# Fitting a minibinder to a Microbispora cytoskeletal protein

The starting design is an 89-residue minibinder that pairs two of its strands with the target, a polymer-forming cytoskeletal protein from Microbispora (possibly a single domain of it). Every structure and binding verdict here comes from calculation, not experiment.

Target: MDGDLVVDGNITDVDDGAAALIVLGNLRARNIYLAGDAKLVVHGHVTAETFVGDMTDKLVMIHGDLRATVSIFWNEFCPDLVAGTLHGRTLAPAYLDLSTAPIGCLADPAPEAPLSRLLAPELLVTGAPGPDDLTEIGIRGDALRDRLLGGLPLTTTP

Starting design: NLVLGDGDDAVLIVVDGDGDIHEFRIEGFFRFGDRDFSLRVRDADGLDDDDRELLKFILRRLAEDSPEYFEFEEDDDDDSFILKFLPPR

This is the structural model for those sequences.
Amino acid sequence: MDGDLVVDGNITDVDDGAAALIVLGNLRARNIYLAGDAKLVVHGHVTAETFVGDMTDKLVMIHGDLRATVSIFWNEFCPDLVAGTLHGRTLAPAYLDLSTAPIGCLADPAPEAPLSRLLAPELLVTGAPGPDDLTEIGIRGDALRDRLLGGLPLTTTP
Amino acid sequence: NLVLGDGDDAVLIVVDGDGDIHEFRIEGFFRFGDRDFSLRVRDADGLDDDDRELLKFILRRLAEDSPEYFEFEEDDDDDSFILKFLPPR
């Protein structure tokens, strides 16, 4: 099916406006950042540098794979479906058990490198955590948001 | 860049099988059950007749082409149609 959508840049949803994106093929973007009420339904695969979901109250269904260099599930977010394989490094709080999530297959887990070797240094909490910080994994929320909206990768190597 | 949910009315963006992008103002995103999602489109959603018929055609074709993932229904009583997103079997 030739229903692919390639976005040269970011897909962002940070507002309360109701919106949905339905892609009948594959979806490719740089950063995908879903913090609002939007619905994302992709019949094929999602490929991105970064996939971040923040908070509940949205619908995310991926009937193929979610292929991201880094995924972050923030503030109780979890996809409603990833029918295929979740690839890449997924950062989620300990209370989210990915083995029971609606994810068809998790890629082989390797021993995780420290975040300081994976993520850009400005993303890491170095002092007292702020209210937007992802405290369980040590990531600054404001810095994360700035990179995602700016279309910058989260990793130290572009 | 593609910005979703910019504070306007409810918006549905559909990329069809030919790769064309369609934007519709709609009502009716809701989640039911653990893994089900449906999109209901009604006369009161503010679509003009041409857009409504185009969206109906796209969603019906999707369900006909991929019945394992989608189910399309029409409700003649209130002139509405529904696309259900089915979990994989």

The binder's first strand makes backbone hydrogen bonds with target N10 and T12, and its second runs along target A18 to L24. Elsewhere, binder L62 touches target L24, binder Y69 meets target H43 and H63, and binder F85 covers target V41 and M61. All swaps are in the binder, and each variant is built on and compared with the current lead, initially this design.

## R to A at position 31, R to I at position 35

Problem: What happens when a strand and a loop each lose an arginine?

Solution: The variant comes out behind in the prediction and is dropped. Neither arginine had a steady target contact, yet the variant cannot be placed reliably. The contacts do not explain why.

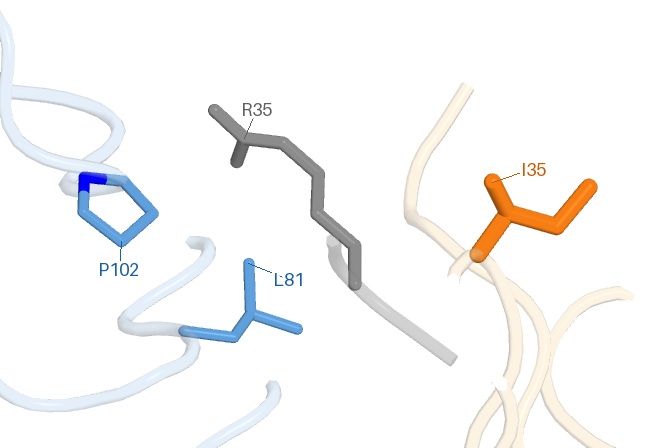
R to I at position 35, overlaid on the earlier pose, with the old side chain gray, the new one orange and target L81 and P102 blue. Only one of the repeated predictions is pictured each time, with dashes for its possible hydrogen bonds; the text counts only contacts that most of the models share.

## A to Y at position 10, Y to D at position 69

Problem: Can one loop gain a tyrosine while another loses one?

Solution: This pair is predicted to destabilize the complex, and the lead stays. Binder A10 touched target A18, and binder Y69 lay against target H43 and H63. The variant's position is uncertain, but a short, charged aspartate plausibly cannot replace that ring.

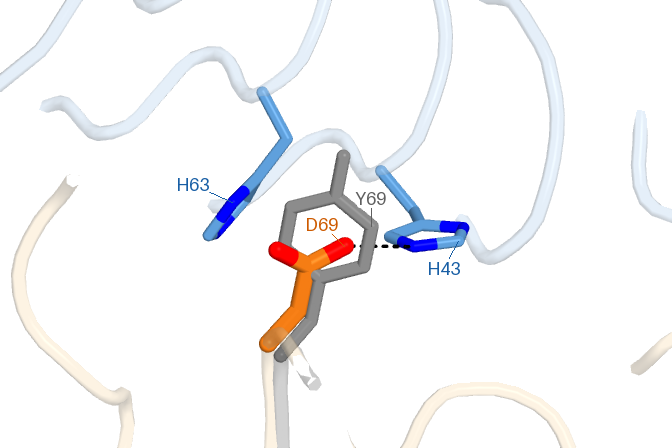
Y to D at position 69, with target H43 and H63.

## L to F at position 4, F to Y at position 70

Problem: How do an added ring in strand 1 and a hydroxyl in strand 6 fare?

Solution: The variant comes out ahead in the prediction and becomes the current lead. Binder F4 keeps leucine's contacts with target I11, D13, L21 and A38, and adds T12, A19, A20 and L34 across this largely nonpolar patch. Binder Y70 hydrogen-bonds to target H63, whereas phenylalanine only grazed target H43. Either swap could be responsible.

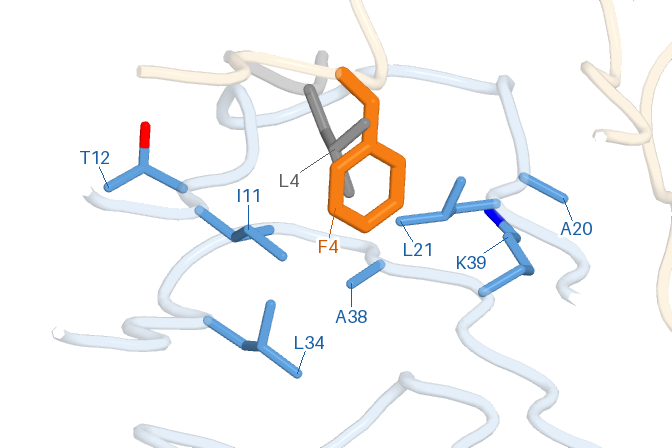
L to F at position 4, with target I11, L21, L34 and A38.

## N to Q at position 1, L to M at position 62

Problem: What do longer side chains do at the N terminus and in the helix?

Solution: Together they are predicted to stabilize the complex, and both are kept. Binder Q1 trades a hydrogen bond to target N10 for a backbone bond with target D8. Binder M62 reaches target I22, L24 and H43, where leucine in the lead touched only H43. Methionine's flexibility may suit this surface.

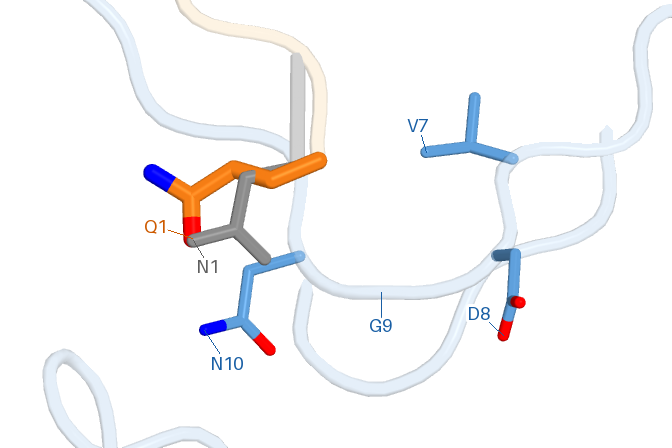
N to Q at position 1, with target D8 and N10.

## Q to N at position 1, R to E at position 61

Problem: What follows from restoring asparagine and reversing a charge in the helix?

Solution: The prediction puts this variant ahead, making it the current lead. Binder N1 again bonds to the backbone of target N10, while position 61 has no steady contact before or after. Binder F29 now meets target A20 and K39, and binder R31 meets target D57, so the benefit may be indirect.

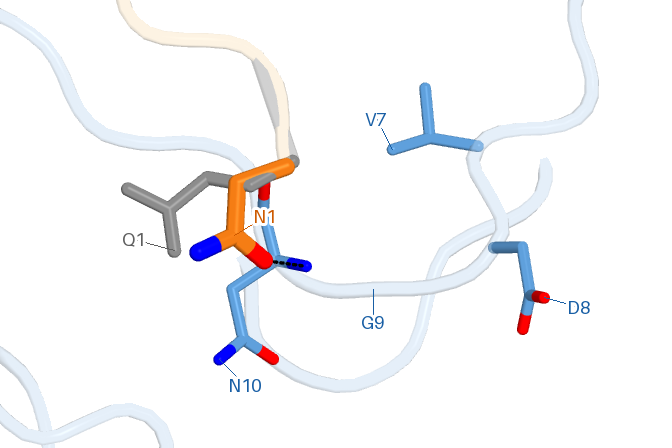
Q to N at position 1, with target D8 and N10.

## L to F at position 2, A to N at position 10, S to N at position 66

Problem: How does the design take another ring in strand 1 and two loop asparagines?

Solution: It comes out ahead in the prediction, and all three swaps carry forward. Binder F2 retains its backbone bonds and extends from target V7 to I11 and L21, probably covering more nonpolar surface. Binder N66 rests against target H63, which serine only brushed, while binder N10 loosens the contact with target A18.

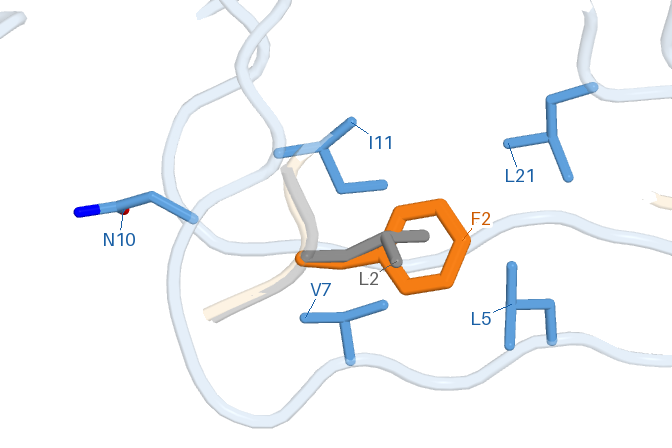
L to F at position 2, with target V7, I11 and L21.

## V to W at position 11, I to L at position 13, P to H at position 87

Problem: What comes of reshaping strand 2 and replacing a loop proline?

Solution: The complex is predicted to be destabilized, so the lead stands. Strand 2 keeps its backbone bonds, but binder positions 2 and 13 both lose target L21. Binder H87 gains a hydrogen bond to target D80 while giving up target M61. No single swap can be blamed.

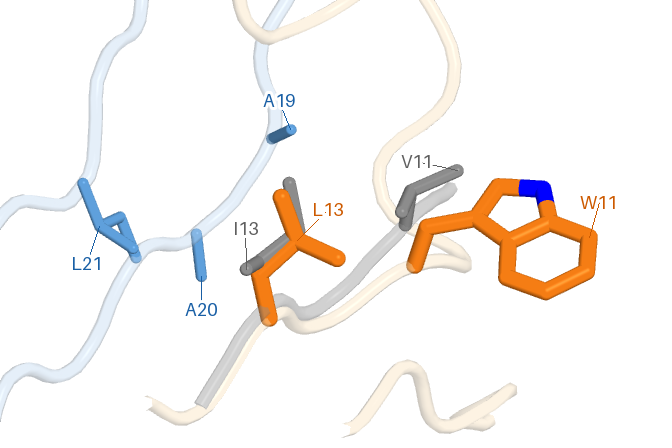
V to W at position 11 and I to L at position 13, with target A19, A20 and L21.

## F to H at position 4, V to A at position 15

Problem: How do a polar ring in strand 1 and a smaller residue in strand 2 compare?

Solution: They come out far behind in the prediction and are discarded. Binder A15 keeps valine's partners, including target L5 and V23. Binder H4 holds only target D13 and A20, losing the backbone bond to T12. Histidine is probably too polar for the patch around target I11, L21 and L34.

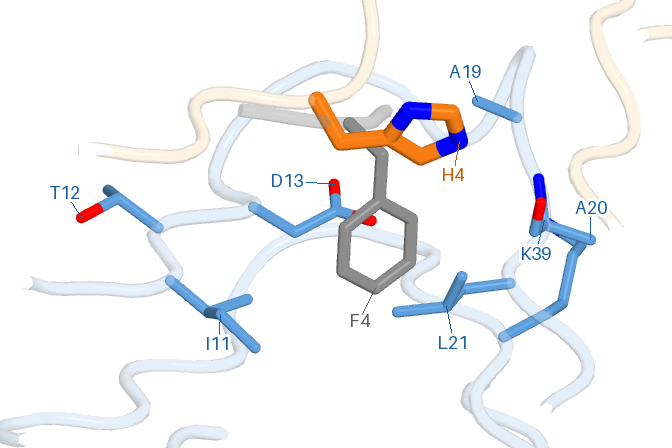
F to H at position 4, with target I11, D13, A20 and L21.

## F to W at position 29, Y to F at position 70

Problem: What if strand 4 gets a larger ring and strand 6 loses its hydroxyl?

Solution: The prediction shows a strongly destabilized complex, and neither swap is kept. Binder W29 loses target A20 and K39. Binder F70 cannot make the hydrogen bonds that tyrosine forms with target H43 and H63 in the lead, and has no steady contact left.

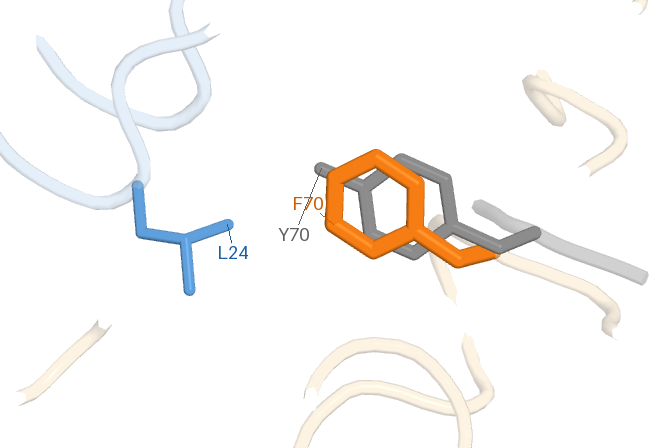
Y to F at position 70, with the old binder overlaid on the new pose and target L24 shown.

## F to L at position 4, N to A at position 10

Problem: What happens when these strand and loop positions return to their starting residues?

Solution: The variant is about level in the prediction, and the lead remains. Binder L4 touches fewer residues but holds target D13 and L21, with backbone bonds to T12 and V14. Binder position 10 skims target A18 either way. Position 4 may need nonpolar character more than a ring.

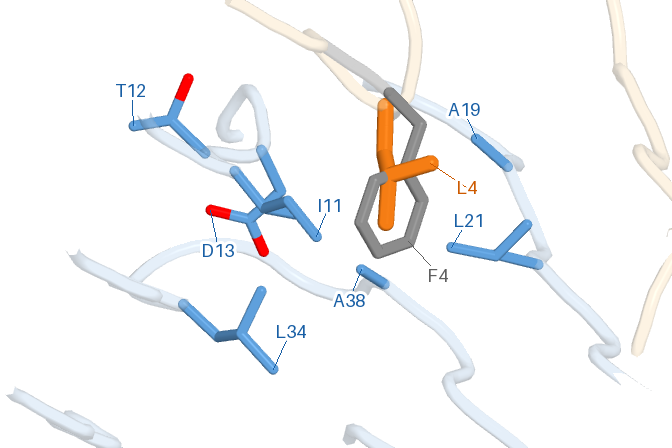
F to L at position 4, with target T12, D13 and L21.

## M to F at position 62, Y to N at position 70

Problem: Can the helix take a ring while strand 6 takes an amide?

Solution: This variant falls far behind in the prediction and is set aside. No dependable binding arrangement emerges. Rigid phenylalanine may not fit where methionine met target I22, L24 and H43, and asparagine may be too short to reach target H43 and H63.

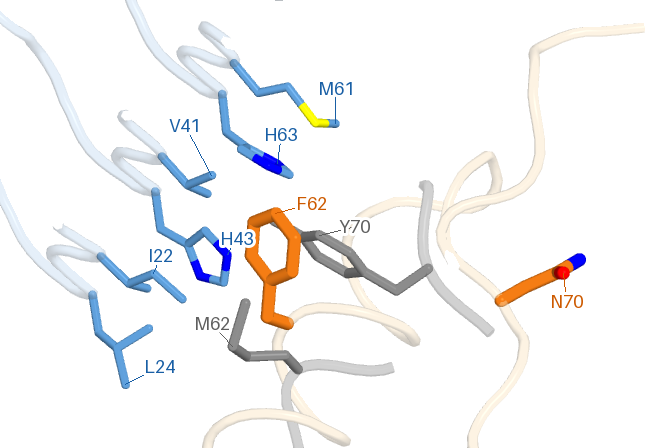
M to F at position 62 and Y to N at position 70, overlaid on the earlier pose, with target I22, L24, H43 and H63.

## R to H at position 31, Y to F at position 69, F to G at position 85

Problem: How does trimming side chains in strand 4, a loop and strand 7 play out?

Solution: It is predicted to destabilize the complex greatly, leaving the lead in place. Binder H31 loses the salt bridge to target D57, and binder F69 loses target M61. Glycine leaves target V41, L59 and M61 without the ring that covered them, a plausible major cost.

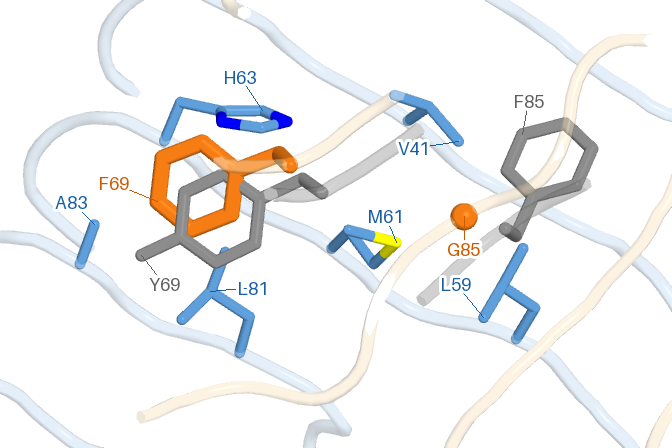
Y to F at position 69 and F to G at position 85, with target V41, L59, M61 and H63.

## I to L at position 13, N to H at position 66, P to S at position 88

Problem: What do one swap in strand 2 and two in loops add up to?

Solution: Predicted stability is essentially unchanged, and so is the lead. Binder L13 loses target L21 but keeps its backbone bonds, binder H66 still touches target H63, and binder S88 releases target L81 and P102. The lost contacts seem dispensable, or are offset by small gains elsewhere.

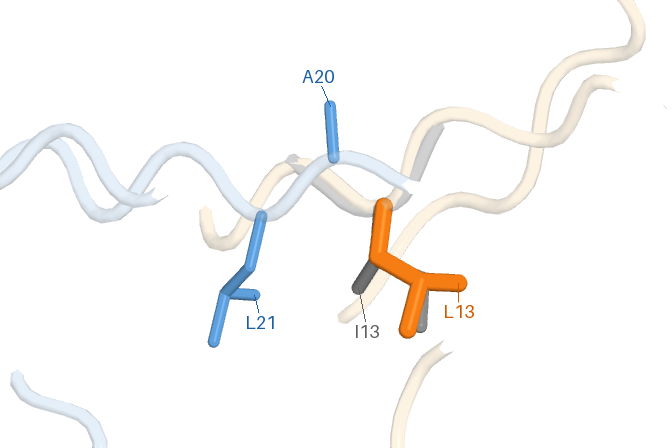
I to L at position 13, with target A20 and L21.

## M to Y at position 62, F to L at position 85

Problem: What if the helix gains a ring and strand 7 loses one?

Solution: The prediction leaves this variant far behind, and it is dropped. Its placement on the target is unreliable. Tyrosine may crowd target I22, L24 and H43, while leucine may cover target V41, L59 and M61 less fully.

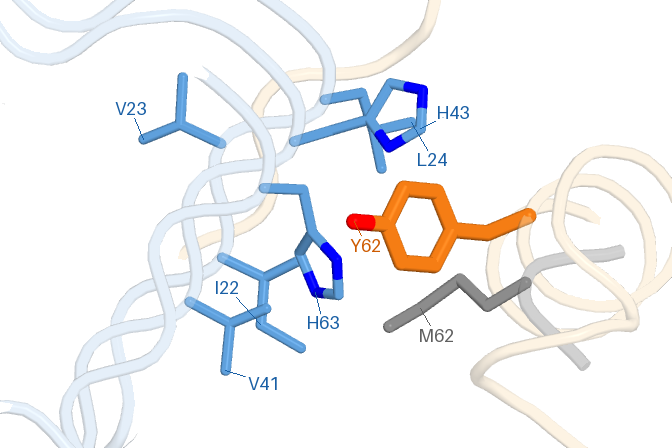
M to Y at position 62, with target I22, L24 and H43.

## F to L at position 2, F to W at position 85

Problem: How does shrinking a residue in strand 1 combine with enlarging one in strand 7?

Solution: The pair is predicted to destabilize the complex and is not kept. Binder L2 retains target V7 but loses I11 and L21, while binder W85 keeps phenylalanine's partners. Binder F29 and F37 also leave target K39, so the cost may be spread out.

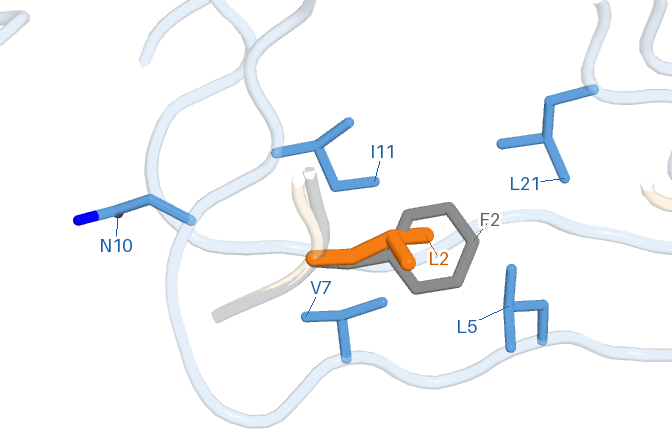
F to L at position 2, with target V7, I11 and L21.

## D to N at position 18, N to E at position 66, Y to F at position 70

Problem: What results from moving a negative charge between loops and removing strand 6's hydroxyl?

Solution: The variant comes out far behind in the prediction, so the lead holds. Binder D18 only grazed target G3, and binder N66 touched target H63. The new arrangement is uncertain, but the missing tyrosine hydrogen bonds are again a suspect.

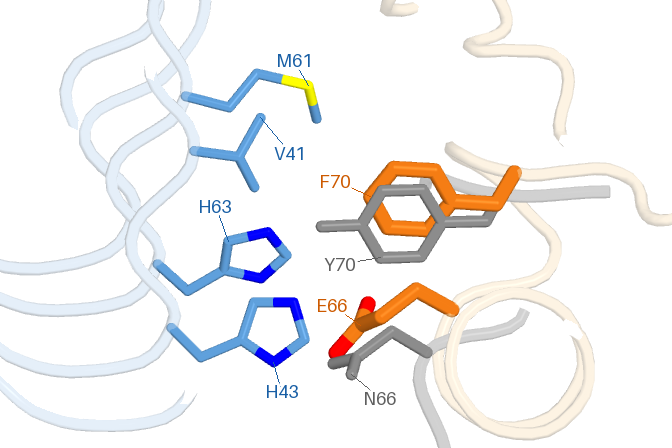
N to E at position 66 and Y to F at position 70, overlaid on the earlier pose, with target H43 and H63.

## I to Y at position 13, N to Y at position 66

Problem: How do tyrosines fare in strand 2 and the loop after the helix?

Solution: They finish about even in the prediction and are not adopted. Binder Y13 preserves the backbone bonds and the contact with target L21, and binder Y66 adds target H43 to H63. Both sites appear to have room for a ring.

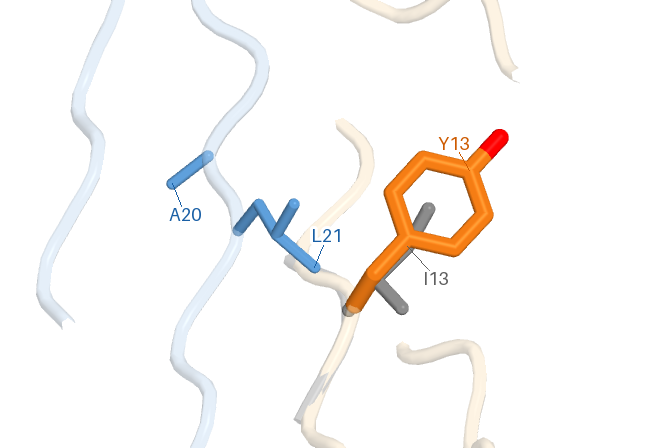
I to Y at position 13, with target A20 and L21.

## F to W at position 29, F to M at position 37

Problem: What happens when the phenylalanines in strands 4 and 5 are replaced?

Solution: The prediction puts the variant behind, and the lead is retained. Binder W29 again loses target A20 and K39, while binder M37 keeps target L59 but loses K39 and K58. Phenylalanine may lie better along the lysines' hydrocarbon stems.

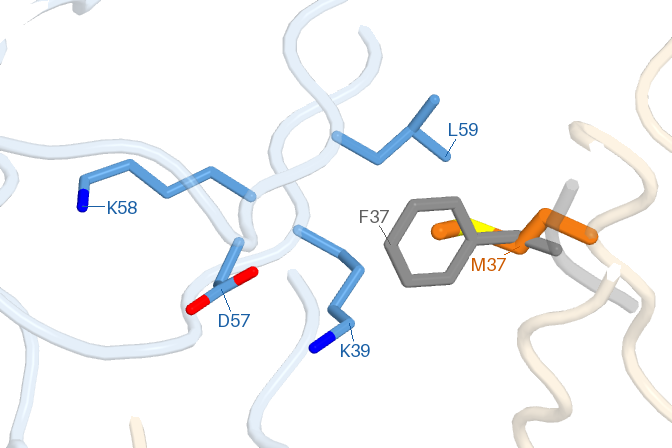
F to M at position 37, with target K39, K58 and L59.

## What this target wants

The best design is the variant that introduced binder F2, N10 and N66, and it also carries F4, E61, M62 and Y70. It comes out far ahead of the start in the prediction, with a confidently modelled interface.

Final design: NFVFGDGDDNVLIVVDGDGDIHEFRIEGFFRFGDRDFSLRVRDADGLDDDDRELLKFILREMAEDNPEYYEFEEDDDDDSFILKFLPPR

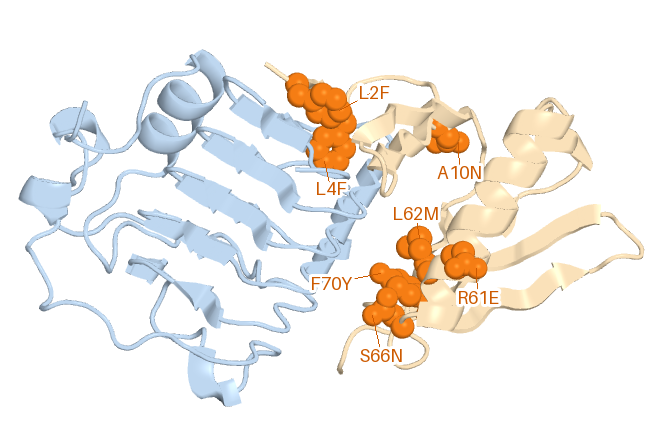
The final complex, with the target pale blue, the binder pale orange and side chains that differ from the start as orange spheres.

The predictions favor two binder strands paired with the target's backbone, at N10 and T12 and from A20 to L24. Over the patch around target I11 and L21, they favor phenylalanine at binder position 2 and phenylalanine or leucine at 4.

Near target H43 and H63, they favor flexible methionine at binder position 62 and tyrosines at 69 and 70, the latter supplying hydrogen bonds. Binder phenylalanines at 29, 37 and 85 cover target K39, V41, L59 and M61, and binder R31 pairs with target D57. Binder positions 13 and 66 appear more tolerant.

The predictions argue against histidine at binder position 4, tryptophan at 29, rings at 62, losing tyrosine at 70 and shrinking 85. Because swaps always came in groups, each of these preferences is an inference.